# An antibody Fv on a cupin-domain protein: a workshop in interface edits

## The starting design and how it sits

The target is a (S)-ureidoglycine aminohydrolase cupin domain-containing protein from an unclassified Spirochaetota. The binder is an antibody Fv, a heavy chain (HC) paired with a light chain (LC).

Target sequence: MDRISVEKLNRGEREVKGIDTWDIWEKEPSEFDWSYVDEEHCYIIEGLARIETADGTVEIKKGDYVVFPVGLKCKWKVIKRIKKYFRFE

Starting design: VH: EVQLVESGGGLVQPGGSLRLSCVASGFDKGKSETNWVRQAPGKGLEWLSYIMGIRNDTYYADSVKGRFTISRDNAKNSMYLQMNSLRAEDTAVYYCVRYRVTLRIDGSLDQEASWGQGTLVTVSS VL: DIVMTQSPLSLPVTPGEPASISCRSSQSLLSNGYNSLDWYLQKPGQSPQLLIYLASNRASGVPDRFSGSGSGTDFTLKISRVEAEDVGVYYCMQDLLPETFGQGTRLEIK

Here is the predicted structure of the unmutated complex.
Amino acid sequence: MDRISVEKLNRGEREVKGIDTWDIWEKEPSEFDWSYVDEEHCYIIEGLARIETADGTVEIKKGDYVVFPVGLKCKWKVIKRIKKYFRFE
Amino acid sequence: EVQLVESGGGLVQPGGSLRLSCVASGFDKGKSETNWVRQAPGKGLEWLSYIMGIRNDTYYADSVKGRFTISRDNAKNSMYLQMNSLRAEDTAVYYCVRYRVTLRIDGSLDQEASWGQGTLVTVSS
Amino acid sequence: DIVMTQSPLSLPVTPGEPASISCRSSQSLLSNGYNSLDWYLQKPGQSPQLLIYLASNRASGVPDRFSGSGSGTDFTLKISRVEAEDVGVYYCMQDLLPETFGQGTRLEIK
Repeated sequence: MDRISVEKLNRGEREVKGIDTWDIWEKEPSEFDWSYVDEEHCYIIEGLARIETADGTVEIKKGDYVVFPVGLKCKWKVIKRIKKYFRFE
Repeated sequence: EVQLVESGGGLVQPGGSLRLSCVASGFDKGKSETNWVRQAPGKGLEWLSYIMGIRNDTYYADSVKGRFTISRDNAKNSMYLQMNSLRAEDTAVYYCVRYRVTLRIDGSLDQEASWGQGTLVTVSS
Repeated sequence: DIVMTQSPLSLPVTPGEPASISCRSSQSLLSNGYNSLDWYLQKPGQSPQLLIYLASNRASGVPDRFSGSGSGTDFTLKISRVEAEDVGVYYCMQDLLPETFGQGTRLEIK
């Protein structure tokens, strides 16, 4: 099973991926369960969240490039209002 | 070649507001990241903010978050920095910076950076 | 924030001699095979200009006496033979957001 991937992107990488053309999602502080039927790629524009999985908890925040693998079941804990670019693969 | 010209600097009292403009020439539309960077007298460079793509999503350094707002008008090839609640430590030359990334045919990246000549902001009683 | 630390802060050099400037980051700048570190030169009275991007690529118009190297957290800018026009302040910068600059290295002719 693949795990959540968190990394940074430099200027060239952001331009080549075209992240500014992706859809936007926003969420106020809250908790909810989620299951990924498709792989999600996202770039965190603002905020802070903790994602609880069977393998542990992952923190995601402003400036992170995050990949959620297909089949992942998790609990999202939005700590600070989050805004992200996203697309499904 | 892209040329950048900042304007709007001047003397302002603490607590005041000022709006900086950056106009690009040299016919460069599209996928440029545009940034504001400042340099206090005799000091080093400090990144302040950037605006991403044509969607106008923004990032700010902690030192200016909540006080400064970056914006862009792509039709006018212009970028702006609205500065509110100015403090003495905001005294600096303010530069706009535009980056251009080109994906070459062989898949490698070519990067260029253009800096304006700067505009001086002085915050003093 | 990623802290960028340059050394030396002042670098007097005899014309024709080599020069070397170090930049160290508080976190790795390696991102998908790229070392996300740029070098800038600010000549007296001028705006900064890009010298090196992605650690080792010379920007357009930059003489080949300038070279960059390093990976991860340790980076070096080298000038193989310093000329009078090379005087100024050299900055390293990382662009993994938020962007941060080193403190600068003042290169002077002695």

Residues are numbered sequentially along each chain shown, not by an antibody scheme. Binder residues carry HC or LC; a residue with neither belongs to the target. Nothing here was measured in a laboratory: the structures are modelled, and each effect is called from how a structure prediction model scores the interface.

The Fv sits over a short target helix, R11 to V16, and the loops on either side. The light chain covers K8, N10 and the start of the helix, with LC D95 and LC E99 both paired to the positive R11. HC E33 makes salt bridges with R11 and R14. The second heavy-chain loop, CDR-H2, reaches the D20–W22 loop and nearby strands: HC R55 hydrogen-bonds to the backbone of D20 and W22, while HC D57 pairs with K83. HC Y99, HC V101 and HC L109, from CDR-H3, lie against the helix.

Each round edits the parent sequence, meaning the best design so far.

## The helix start: G12 and E13

Round 1. HC Q111, in CDR-H3, lightly touches the target's G12. What does HC Q111→A do?

Result: Computed binding goes down, and the parent sequence stays. The shortened side chain is not placed with confidence. The original contact was slight, so the contacts alone do not explain the drop.

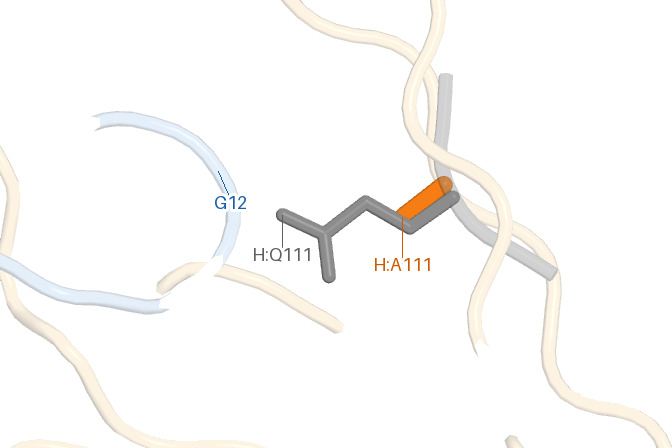
HC Q111→A near the target's G12, with the old side chain gray, the new one orange and the target residue blue. Only one of the repeated predictions is pictured each time, with dashes for its possible hydrogen bonds; the text follows the consensus of the predictions, so the two can differ.

Round 2. LC Y34, in CDR-L1, rests its ring against E13. Would a positive charge suit this acidic neighbor, as in LC Y34→R?

Result: The edit is inferior by the score and is not kept. The model finds no settled position for R34, so the tyrosine's contact with E13 goes without a dependable replacement. Opposite charge on paper probably does not make up for the lost aromatic surface.

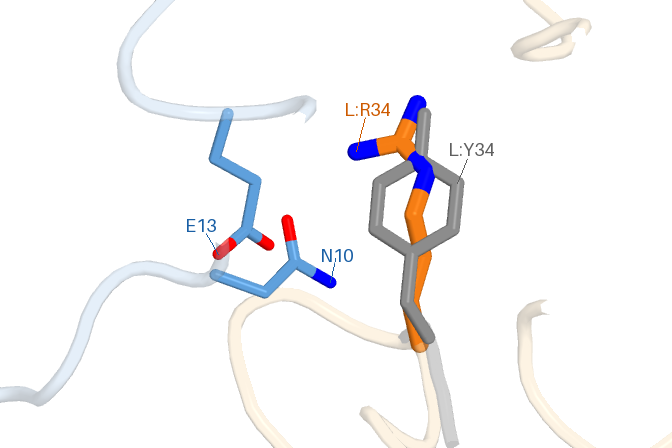
LC Y34→R beside the target's N10 and E13.

## The D20 loop

Round 3. HC G53, in CDR-H2, has no side chain and only grazes D20. What follows from HC G53→A?

Result: A predicted gain, and the edited design becomes the parent sequence. A53 now makes a hydrogen bond to D20 through its own backbone, and its neighbors HC I54 and HC R55 pack against D20. HC E33 gives up its packing on R11. A methyl group is probably small enough to fit here without crowding the loop.

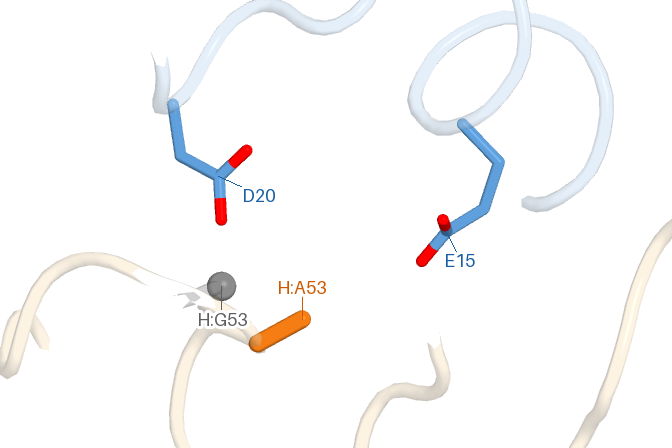
HC G53→A, with the target's E15 and D20.

Round 4. HC I54 packs on D20 and hydrogen-bonds to it through its backbone; LC Y34 sits against E13. How does the pair HC I54→Q / LC Y34→L fare?

Result: The pair is expected to reduce affinity, so the parent sequence is unchanged. Q54 keeps both D20 contacts, whereas L34 makes only faint contact with N10 and E13. The smaller, non-aromatic leucine may be the weak point, but the two edits were not separated.

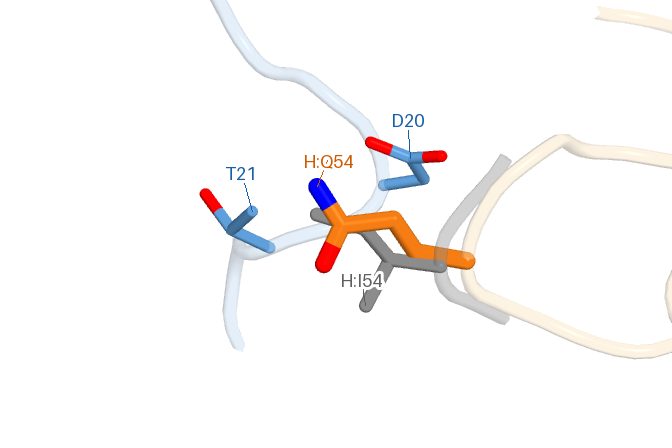
HC I54→Q near the target's D20 and T21.

## R11, G12 and the acidic helix

Round 5. LC D95 and LC E99, both in CDR-L3, form salt bridges with R11, and D95 also hydrogen-bonds to R14 through its backbone. What if both become large aromatics, LC D95→W / LC E99→W?

Result: Computed binding falls sharply, and the pair is dropped. Neither tryptophan has a trustworthy position. Removing two negative charges that face R11 is the likely cost, though the shares of the two edits are unknown.

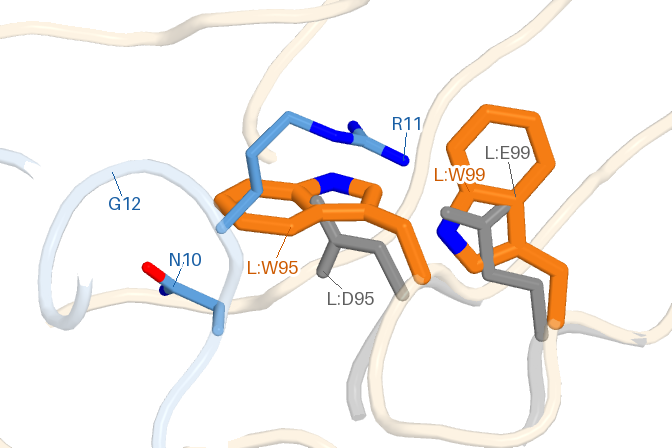
LC D95→W / LC E99→W laid onto the earlier design's pose, with the target's N10, R11 and G12.

Round 6. HC Q111 now lightly touches both R11 and G12. Does a longer, less polar replacement, HC Q111→M, change anything?

Result: No real change is predicted, and the parent sequence stands. M111 holds no lasting contact with the target, so the light touch of glutamine seems to matter little. Methionine is nearer to glutamine in size than alanine is, which may be why it is better tolerated.

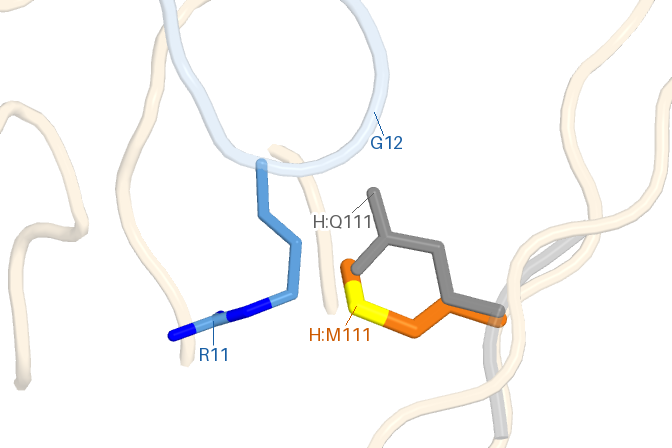
HC Q111→M near the target's R11 and G12.

Round 7. HC S32, in CDR-H1, brushes E15, and HC L109, in CDR-H3, packs on G12. What comes of HC S32→T / HC L109→E?

Result: A large predicted loss; the pair is not carried forward. Neither new side chain is placed reliably. E109 brings a negative charge to a helix that already displays E13 and E15, so repulsion is a plausible cause, but S32→T changed at the same time.

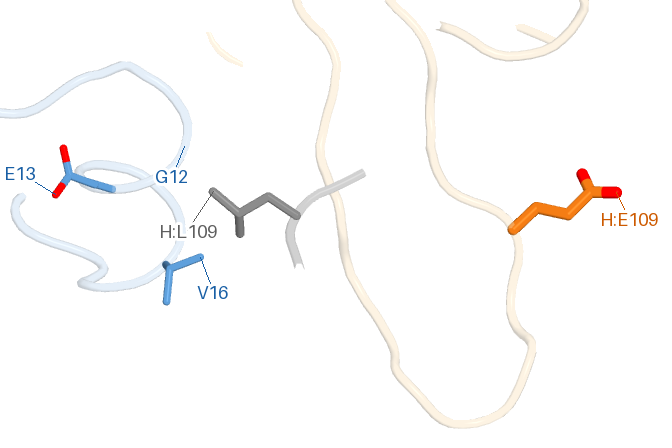
HC L109→E laid onto the earlier design's pose, with the target's G12, E13 and V16.

## The light chain from E7 to E13

Round 8. LC S31, in CDR-L1, uses its side chain to hydrogen-bond with E13 and the backbone of K8, and LC Y34 packs on E13. Can LC S31→Y / LC Y34→R do better?

Result: By the score the pair is inferior, and the parent sequence remains. Y31 packs on E7 and K8 but loses both of serine's hydrogen bonds. R34 does form a salt bridge with E13 this time. That new charge pair apparently does not repay what the two original residues supplied together.

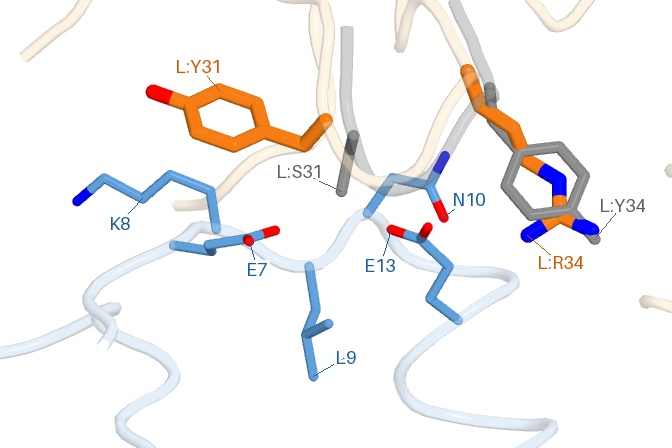
LC S31→Y / LC Y34→R, with the target's E7, K8, L9, N10 and E13.

Round 9. What happens when LC D95, packed on N10 and paired with R11, gives up its acid in LC D95→H?

Result: Predicted affinity is about level, so the edit is not adopted. H95 still packs on N10 and R11, and its side chain hydrogen-bonds to the backbone of R11. Against that, the salt bridge with R11 and the backbone hydrogen bond to R14 disappear, as does HC E33's salt bridge with R11. The new polar contact may offset part of the lost charge pairing.

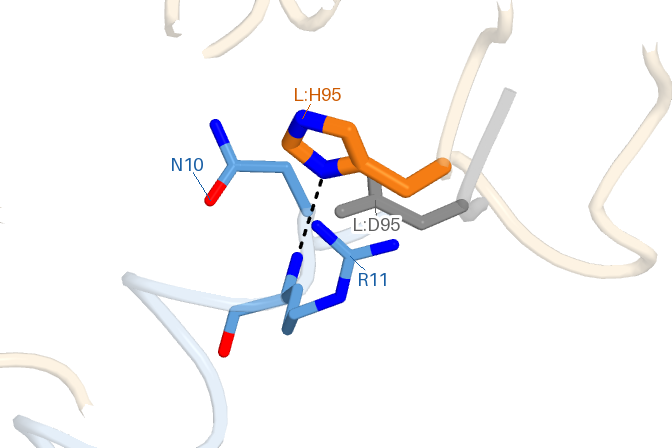
LC D95→H beside the target's N10 and R11.

## K62, the helix face and the D20 strand

Round 10. HC Y59, in CDR-H2, packs on the positive K62, and HC L109 packs on G12. What do HC Y59→D / HC L109→F bring?

Result: The pair is expected to enhance affinity and becomes part of the parent sequence. D59 still packs on K62 and adds a salt bridge. F109 spreads from G12 to E13 and V16. Opposite charge at one site and a larger aromatic at the other both fit the gain, but it cannot be divided between them.

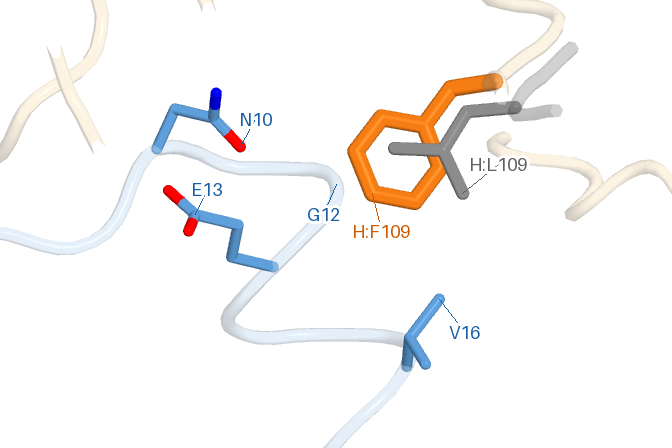
HC L109→F against the target's N10, G12, E13 and V16.

Round 11. HC M52 packs on D20. HC R55 packs on D20, I24 and Y85, and its side chain hydrogen-bonds to the backbone of D20 and W22. How does HC M52→D / HC R55→N compare?

Result: Computed binding drops, and the parent sequence is kept. D52 places a negative charge close to D20, and N55 retains only a hydrogen bond to D20's backbone. Backbone hydrogen bonds from HC A53 and HC I54 to D20 also vanish. Like charge and a shorter side chain are both likely contributors, not separable here.

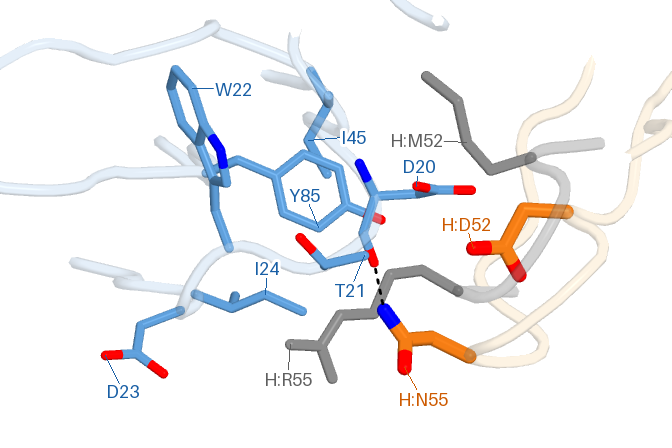
HC M52→D / HC R55→N, with the target's D20, T21, W22, D23, I24, I45 and Y85.

## R14 and R11

Round 12. LC L97, in CDR-L3, packs on R14 and Y43. Does the branched isomer, LC L97→I, hold that place?

Result: The score hardly moves, and the edit is left out. I97 keeps no steady contact, yet neighboring LC L96 gains a backbone hydrogen bond to R14, which may balance the loss.

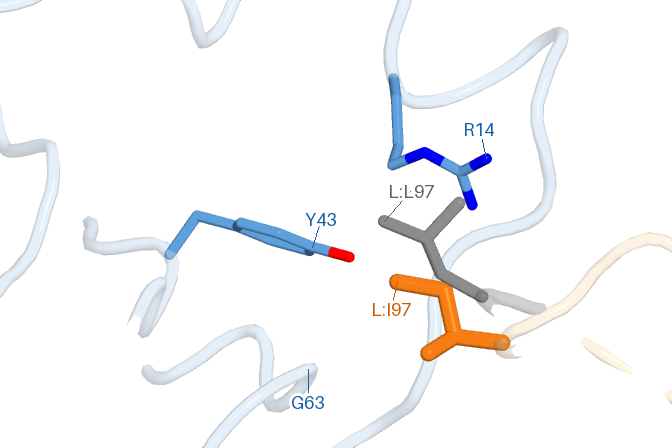
LC L97→I near the target's R14, Y43 and G63.

Round 13. HC Y99 lays its ring on R11, while LC S36 hydrogen-bonds to N10. What is the effect of HC Y99→E / LC S36→T?

Result: A predicted loss, leaving the parent sequence as it was. On paper the contacts look richer: HC E99 packs on R11 and adds a salt bridge, and T36 keeps the hydrogen bond while packing on N10. The contacts therefore do not explain this result.

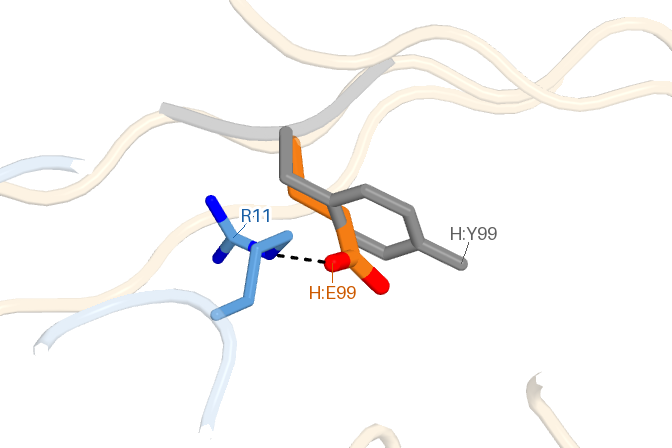
HC Y99→E beside the target's R11.

## The D20 loop, the helix face and N10

Round 14. HC R55 spans D20 to Y85, and HC F109 packs on G12, E13 and V16. What if both shrink, as HC R55→N / HC F109→I?

Result: The pair is inferior by the score and goes no further. N55 stays bonded to D20 but no longer reaches W22, I24 or Y85, and I109 just grazes G12. HC E33 also loses its salt bridge with R14. New contacts from HC I54 and LC S31 do not compensate. Lost reach and lost aromatic surface are the probable reasons, in unknown proportion.

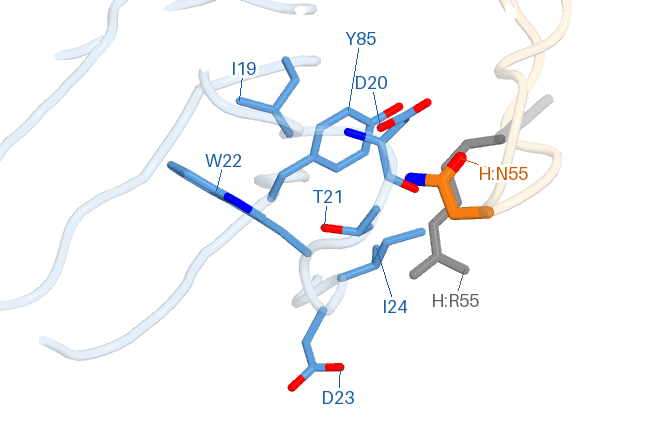
HC R55→N, with the target's I19, D20, T21, W22, D23, I24 and Y85.

Round 15. LC L96, in CDR-L3, packs on K8 and N10. What does the much larger LC L96→W do?

Result: Computed binding goes up, and the edit joins the parent sequence. W96 packs on the same two residues, so any direct benefit probably comes from its larger aromatic surface. Nearby, HC M52 regains packing on I19, and LC S31 and LC N32 shift some contacts from E13 to E7.

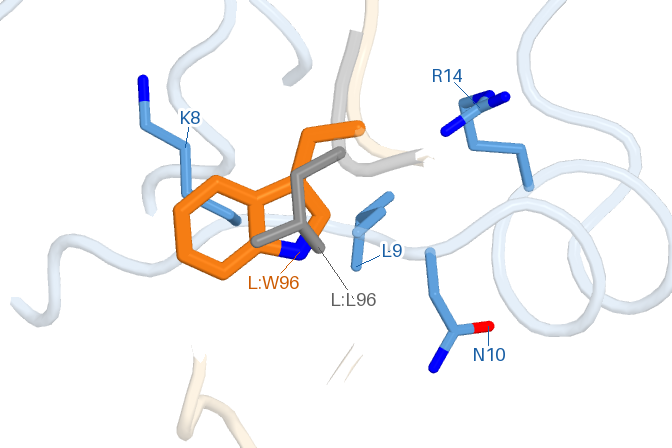
LC L96→W beside the target's K8, L9, N10 and R14.

## The finished interface

The best design overall is this parent sequence, which carries HC G53→A, HC Y59→D, HC L109→F and LC L96→W. Its predicted binding is far better than the starting design's, and its modelled interface is confident. Whether it binds in reality is unknown.

Final design: VH: EVQLVESGGGLVQPGGSLRLSCVASGFDKGKSETNWVRQAPGKGLEWLSYIMAIRNDTDYADSVKGRFTISRDNAKNSMYLQMNSLRAEDTAVYYCVRYRVTLRIDGSFDQEASWGQGTLVTVSS VL: DIVMTQSPLSLPVTPGEPASISCRSSQSLLSNGYNSLDWYLQKPGQSPQLLIYLASNRASGVPDRFSGSGSGTDFTLKISRVEAEDVGVYYCMQDWLPETFGQGTRLEIK

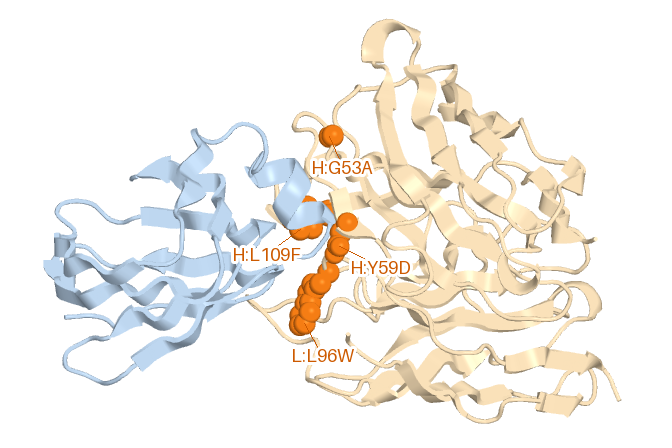
The whole final complex, target pale blue and binder pale orange, with side chains that differ from the start shown as orange spheres.

## What this target wants from a binder

The predictions favor negative charge facing R11, R14 and K62. LC D95 and LC E99 serve R11; replacing both with tryptophan is heavily penalized, though histidine at 95 alone is tolerated. HC E33 serves R14. An acid at HC 59 suits K62, with the caution that it was tried only alongside HC L109→F.

Against the helix, the predictions favor a broad nonpolar side chain at HC 109. Phenylalanine appears in a winning pair, while glutamate and isoleucine appear in losing ones. LC 34 favors tyrosine: arginine loses alone and in a pair, and leucine loses in a pair. HC 99 also seems best left as tyrosine, on the evidence of one unexplained pair.

Around D20, a small alanine at HC 53 is favored on its own evidence. A long arginine at HC 55 looks valuable, since both pairs that shortened it to asparagine lose. Acid at HC 52, close to D20, is best avoided, though it too was tested only in a pair.

Over K8 and N10, tryptophan at LC 96 is favored, again as a single edit. LC 97 accepts leucine or isoleucine, and HC 111 accepts glutamine or methionine but not alanine. Overall, the predictions favor matching charge where the target is charged and adding surface where it offers a face to cover, without assuming that a new salt bridge repays a lost aromatic ring.